Researcher: The target is adenylate kinase from Bacillota: MILLLGGATHCGKTKLAQKLLETYHIPYYSIDHIKMGLIRAHISDICVEDDKALTSYLWPIMKEIILTAIENNQHFIIEGCYIPFDWQKDFTEEERKKIHYCCLIFSKSYIEQHQKEIFQYANCIEQRKEEALDIDALIKDNLNHLQSCKQYHLPYILIDNTYAIDIENNFAFLKQK

The starting design is a 72-residue minibinder: GRRSKLSLEQKKLVIIAYFAMQIGQSPKNEDEELMKEARKLFNKIKDAKNDEELFRYAMEMKQFLKENFGIV

Here is the predicted structure of the unmutated complex.
């Protein structure tokens, strides 16, 4: 069973993935680490900041990882912002039964009210020095994710007032039997 | 029908992604001399002709990362 955990940069994907690991003992992997390794090893000729181009390059690799996991009955979370919203088209109906999706989304009001907390969390987890948090870009990116999830009929969790996620109601399917 | 087992090329992609993830987590990925050596090993993996060669080159990369990146 595989969970695809999507969302904008700084939306708390890693924080949620860590909580799911602690609750259900399921490991998670970040697409950003794969991206950095491939770039640093000069395997990819595409070194762009264009998320669409990066998705087109990274997704075929992630798809093979997912297919291998399904065939080997592996269970993990993949988190990142390079999962295409039309991901379902790449899998058979039988394979899709083993794949779950959730997008984590911050509301505009949440971002505006929690800027300091979002910035501190990003620095601690993502190890990015001197990066200023661009609030307007973050709001726009989260709104785009919300609109895309609605367009593609994808599950999402909207964080509006507090970062409070009902793990049991949203992720009980991760419980091992 | 759908494939019933991984092709050699599919195995290469998964193995490359696994090692790329470990390198991406390490601050040593900014060391250009280490990354030149890592790239040579990635090219060996990409050029493997069969499962036996792929396994050998993957073990070379694992040992290289253990010795130079502190990865187990």
């Amino acid at each position: 069973m595989i969970l695809l955990l999507g969302g904008a940069t700084h939306c708390g994907k890693t924080k949620l993935a860590q909580k799911l690991l602690e609750t259900y003992h399921i490991p998670y992997y970040s697409i950003d680490h794969i991206k950095m390794g491939l770039i640093r090893a000069h395997i990819s000729d595409i070194c762009v900041e264009d998320d669409k181009a990066l998705t087109s390059y990274l997704w075929p690799i992630m798809k093979e990882i997912i297919l291998t996991a399904i065939e080997n009955n592996q269970h993990f979370i993949i988190e990142g912002c390079y999962i295409p919203f039309d991901w379902q088209k790449d899998f058979t109906e039988e394979e899709r039964k083993k794949i779950h999706y959730c997008c984590l989304i911050f509301s505009k009001s949440y971002i505006e009210q929690h800027q300091k907390e979002i910035f501190q969390y990003a620095n601690c987890i993502e190890q990015r020095k001197e990066e200023a948090l661009d609030i307007d870009a973050l709001i726009k990116d989260n709104l785009n994710h919300l609109q895309s999830c609605k367009q593609y009929h994808l599950p999402y969790i909207l964080i509006d007032n507090t970062y409070a996620i009902d793990i049991e109601n949203n992720f009980a399917f991760l419980k091992q039997k | 029908g759908r494939r019933s087992k991984l092709s050699l090329e599919q195995k290469k992609l998964v193995i490359i992604a696994y090692f790329a993830m470990q390198i991406g987590q390490s601050p040593k990925n900014e060391d250009e001399e280490l990354m030149k050596e890592a790239r040579k090993l990635f090219n060996k993996i990409k050029d493997a002709k069969n499962d036996e060669e792929l396994f050998r080159y993957a073990m070379e990369m694992k040992q290289f990362l253990k010795e130079n990146f502190g990865i187990v």

Where does it sit?

Modeller: On a mostly helical patch of the target, running from Y29 to I43 and from I61 to E71. The binder's opening loop faces the acidic E64 and E71. Its first helix lies across target Y29, H33, I34, G37 and L38, and its second meets R40, A41, H42 and I43. All structures and outcomes here are computational predictions, with no experimental measurements behind them.

Researcher: What does R3F do in the binder's opening loop?

Modeller: It is expected to enhance affinity, and becomes the incumbent. R3 forms salt bridges with target E64 and E71 and rests against L67, whereas F3 only grazes E71. However, binder R2 gains a salt bridge to E64 and a backbone hydrogen bond to E71, so the benefit may come from the loop rearranging.

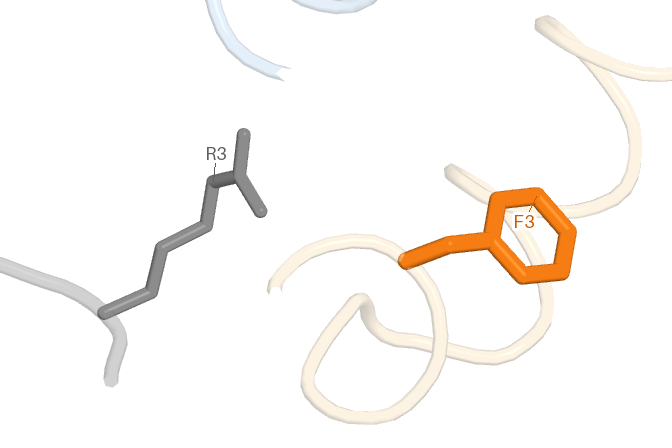
R3F, with the old binder laid onto the new pose and no target residue near enough to draw; close-ups show old side chains in gray, new ones in orange and target residues in blue. Dashes in these pictures mark polar contacts in a single prediction; the text goes by what most predictions agree on, which may be fewer bonds.

Researcher: And K5R, M21H and I23V together?

Modeller: The modelled interaction gets stronger, and all three are kept. In the loop, R5 forms a salt bridge with target E71, where K5 has no lasting contact. In the first helix, H21 keeps methionine's contacts with target Y29 and I34, adds H33, and uses its polar ring to hydrogen-bond to the S30 backbone. V23 settles against G37, which I23 only skims. Any of these could contribute.

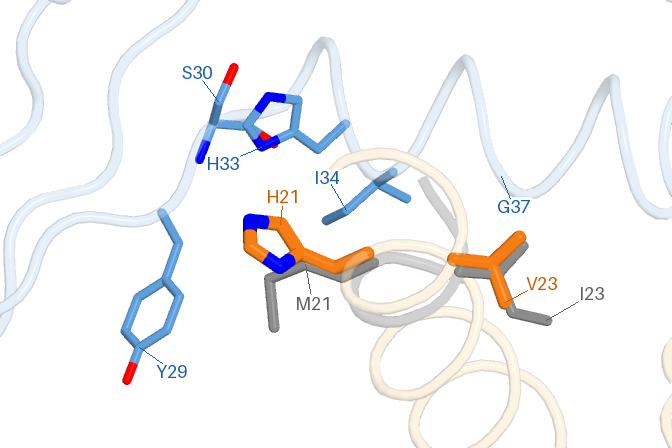
M21H and I23V with target Y29, S30, H33, I34 and G37.

Researcher: What about I16W in the first helix?

Modeller: It is far inferior by the score. I16 rests against target I43, but with tryptophan there is no reliable placement of the binder. The large ring probably does not fit there.

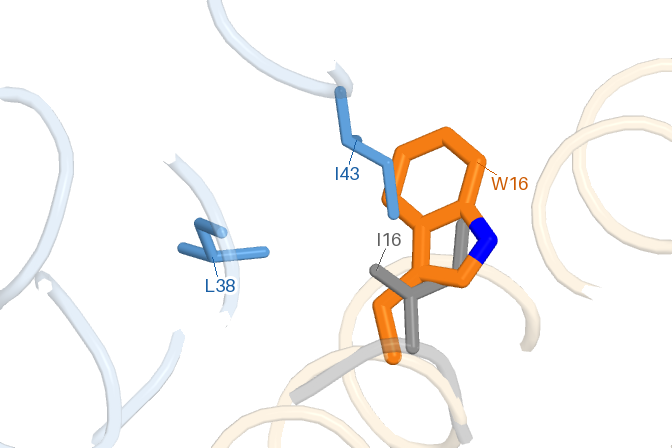
I16W with target L38 and I43.

Researcher: How does R5Y fare?

Modeller: It is expected to reduce affinity. The salt bridge to target E71 goes, and the uncharged tyrosine finds no stable partner. That suggests the charge pairing is useful.

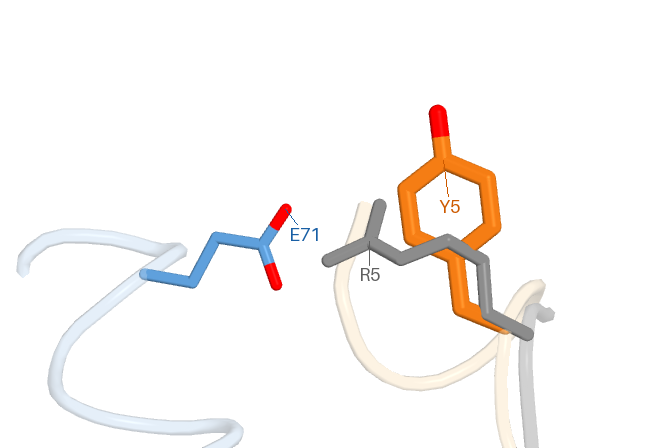
R5Y with target E71.

Researcher: Suppose V14W, H21I and R39Q come together.

Modeller: The modelled interaction gets much weaker. In the incumbent, V14 brushes target E64 and I65, while H21 and R39 hydrogen-bond to the backbones of target S30 and R40. The variant's pose is too uncertain to read. Added bulk, a lost polar ring and a lost charge are all possible causes.

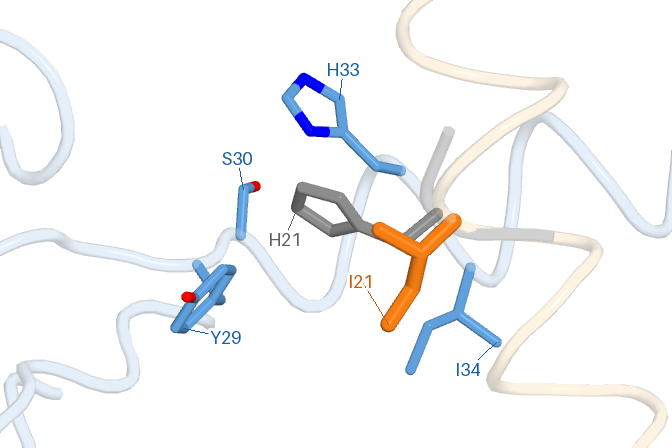
H21I with target Y29, S30, H33 and I34.

Researcher: And R5Y paired with V23A?

Modeller: This variant is far inferior by the score. It removes the arginine that pairs with target E71, shrinks the side chain against G37, and yields no dependable pose. R5Y alone costs less, so V23A appears to add to the damage. Glycine has no side chain, and alanine may be too short to reach it.

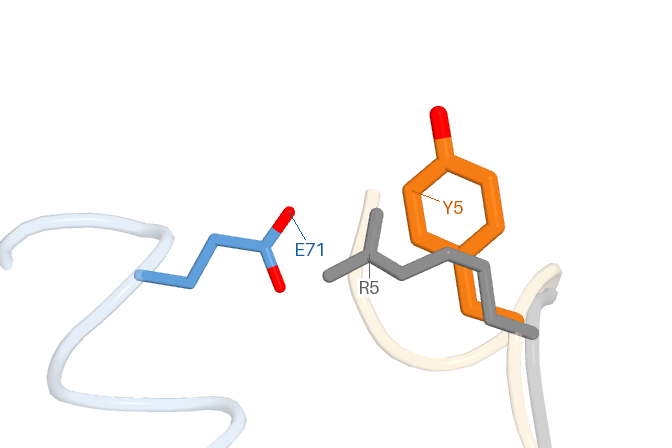
R5Y with target E71.

Researcher: What happens with R39M in the second helix?

Modeller: Predicted affinity falls. Methionine still lies against target A41 and H42, and binder M35 gains contact with A41, but the hydrogen bond to the R40 backbone disappears. Methionine's side chain cannot donate one, which is the likely cost.

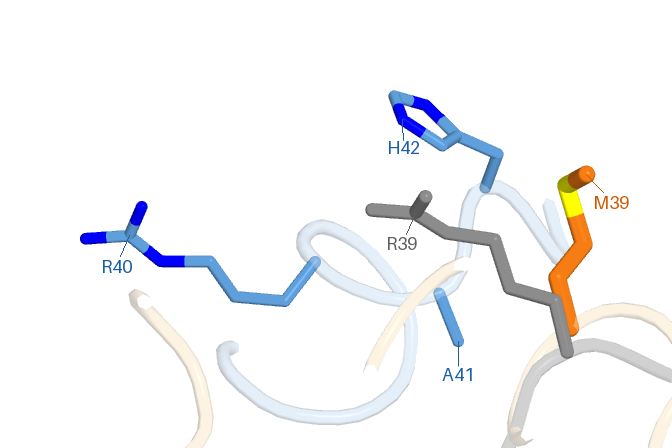
R39M with target R40, A41 and H42.

Researcher: What about A17E in the first helix?

Modeller: It is expected to reduce affinity sharply. A17 lightly touches target I34, I61 and I65, and the glutamate variant has no trustworthy pose. A longer, charged side chain is probably hard to accommodate among those isoleucines.

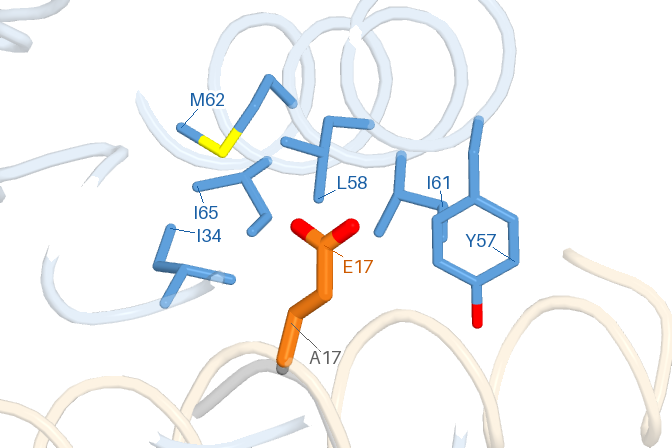
A17E with target I34, Y57, L58, I61, M62 and I65.

Researcher: And F42L in the second helix?

Modeller: The modelled interaction becomes much weaker. F42 spans target A41 and I43, while leucine reaches only I43. Being hydrophobic seems insufficient without the ring's reach.

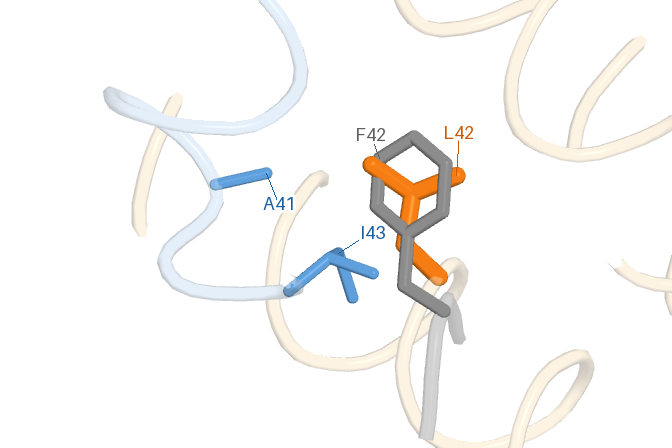
F42L with target A41 and I43.

Researcher: Does E30K, in the loop between the helices, matter?

Modeller: The score is essentially unchanged, and the incumbent stays. Both side chains only skim target R40, which may be why reversing the charge has so little effect.

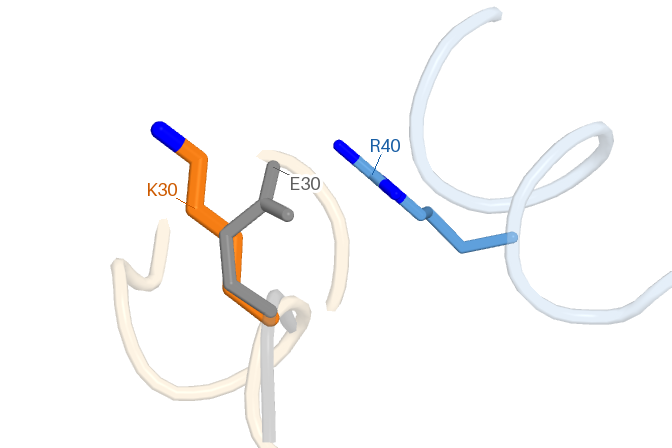
E30K with target R40.

Researcher: How about R2H with E30R?

Modeller: The pair is superior by the score and carries forward. H2 replaces the salt bridge to target E64 with a hydrogen bond, keeping the contacts with L67 and T68 and the backbone hydrogen bond to E71. Binder L6 also comes to rest on E64. R30 puts a positive charge near target R40, which would normally be unfavorable. The opening loop is the more plausible source of the gain, but neither change is isolated.

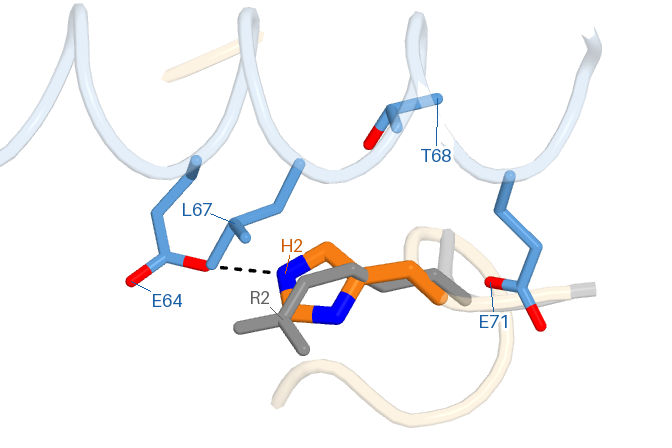
R2H with target E64, L67, T68 and E71.

Researcher: What does F42W do?

Modeller: Affinity is expected to drop steeply. Tryptophan still touches target A41 and I43, but binder I16 loses I43 and V23 loses G37. The larger ring may push the first helix away from the target.

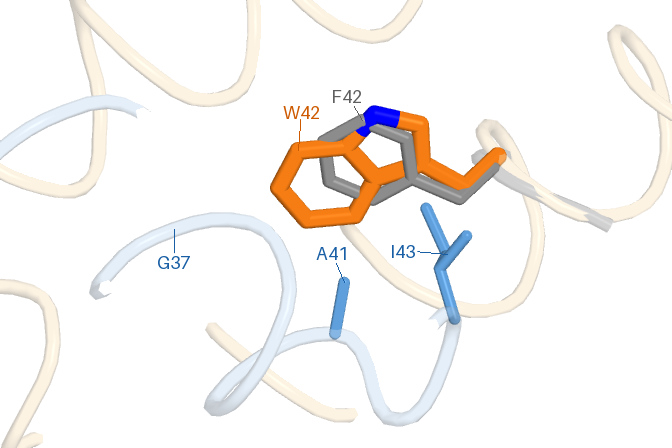
F42W with target G37, A41 and I43.

Researcher: And L6N in the opening loop?

Modeller: The modelled interaction stays about level, and the change is not kept. Asparagine gives up leucine's contact with target E64, and binder H2 loses its hydrogen bonds and its contact with T68. The contacts do not explain why this costs so little, and they caution against treating those bonds as essential.

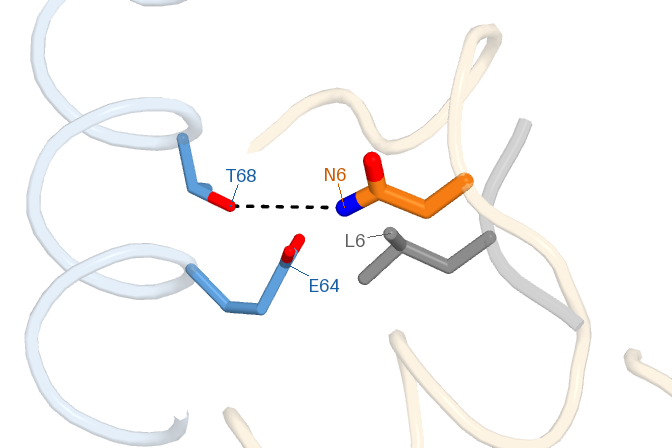
L6N with target E64 and T68.

Researcher: What about H2Y, Q25S and R39E together?

Modeller: That variant is inferior by the score. Y2 keeps histidine's hydrogen bonds and lies more broadly against target E64 and E71, and S25 still touches H33. E39 retains A41 and H42 but loses the bond to the R40 backbone, while binder I16 loses I43. The lost bond echoes R39M, though the blame cannot be assigned to one change.

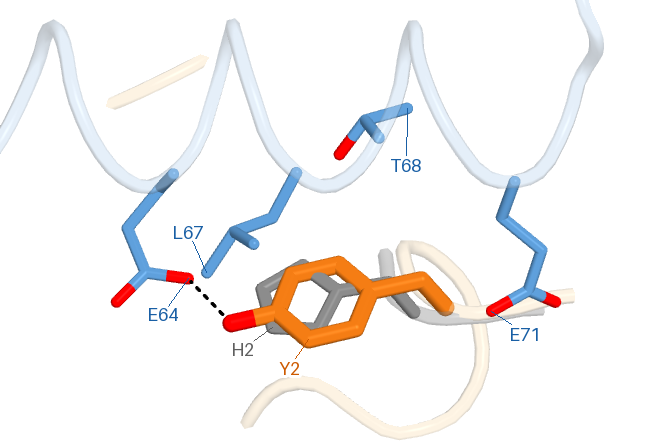
H2Y with target E64, L67, T68 and E71.

Researcher: How does H2L compare?

Modeller: It is expected to reduce affinity greatly. Histidine's hydrogen bonds and close contacts go, leaving leucine only brushing target T68, E71 and N72. Binder R30 also loses its proximity to R40. A purely nonpolar side chain may seat this loop poorly beside the glutamates.

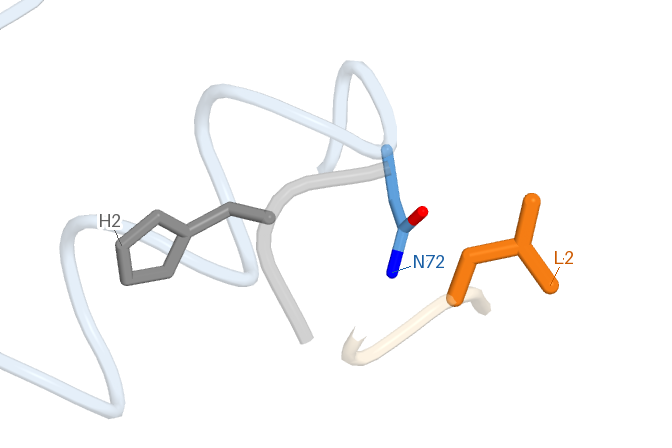
H2L with target N72, the old binder laid onto the new pose.

Researcher: And L13K in the first helix?

Modeller: The modelled interaction gets stronger, making this the incumbent. Both residues lie against target I61, which lysine can do with the hydrocarbon part of its side chain. No new contact explains the gain.

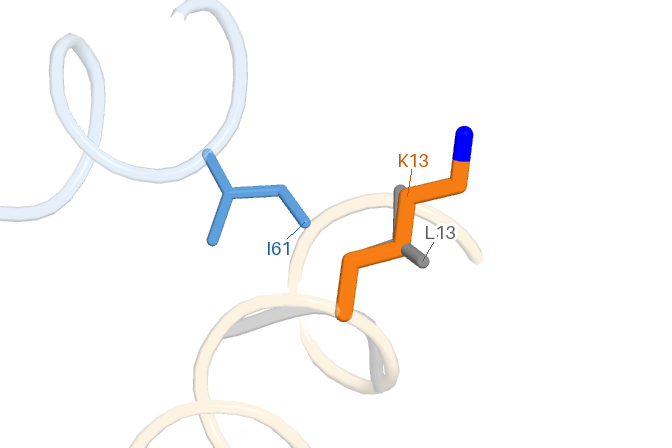
L13K with target I61.

Researcher: What does F19L do in the same helix?

Modeller: Expected affinity is much the same, so F19 stays. Neither residue holds a contact with the target. Binder Y18 picks up target I65, without evident benefit.

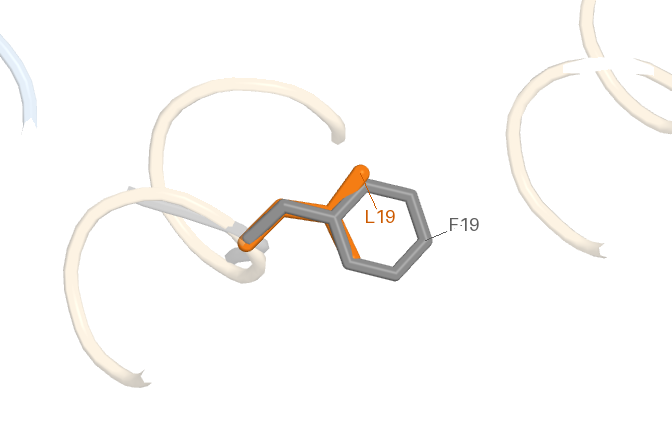
F19L, with no target residue near enough to draw.

Researcher: And N29Q with R39H?

Modeller: Together they are expected to reduce affinity. In the loop between the helices, Q29 adds a hydrogen bond to target R40. H39 still touches H42, but bonds to the backbone of A41 instead of R40, and binder I16 loses I43. Histidine may be too short to stand in for arginine, though the two changes cannot be separated.

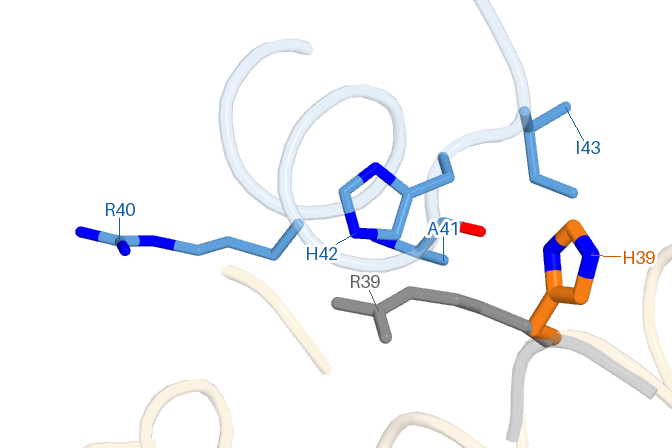
R39H with target R40, A41, H42 and I43.

Researcher: Which design comes out best overall?

Modeller: The one carrying R2H, R3F, K5R, L13K, M21H, I23V and E30R. It is far superior to the start by the score, with a confidently predicted interface. Its sequence is: GHFSRLSLEQKKKVIIAYFAHQVGQSPKNRDEELMKEARKLFNKIKDAKNDEELFRYAMEMKQFLKENFGIV

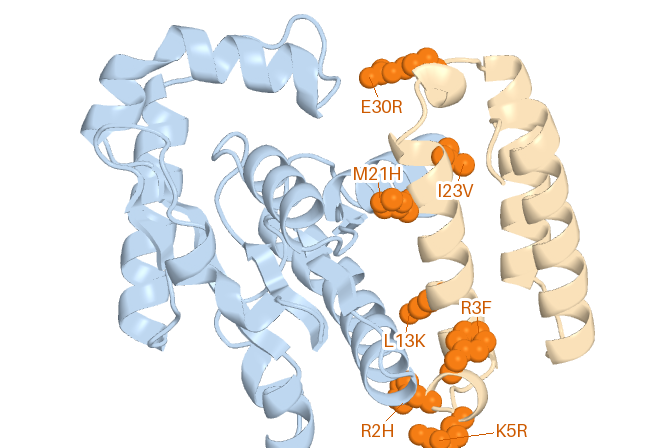
The final complex, with the target pale blue, the binder pale orange and side chains that differ from the start as orange spheres.

Researcher: So what does this target want from a binder?

Modeller: Near the target's E64 and E71, the predictions favor arginine at binder position 5 and a hydrogen-bonding side chain such as histidine at 2. Position 3 does better with phenylalanine than arginine, perhaps indirectly.

Along the first helix, they favor compact nonpolar residues: I16 against target I43, A17 near the isoleucines, and A20 and V23 over G37. The best design also has H21 bonded to the S30 backbone and K13 against I61. In the second helix, they favor R39 reaching the target's R40 backbone and F42 spanning A41 and I43.

They disfavor tryptophan at 16, glutamate at 17, leucine at 2, tyrosine at 5, methionine at 39, and both leucine and tryptophan at 42. Positions 6, 19 and 30 appear more tolerant.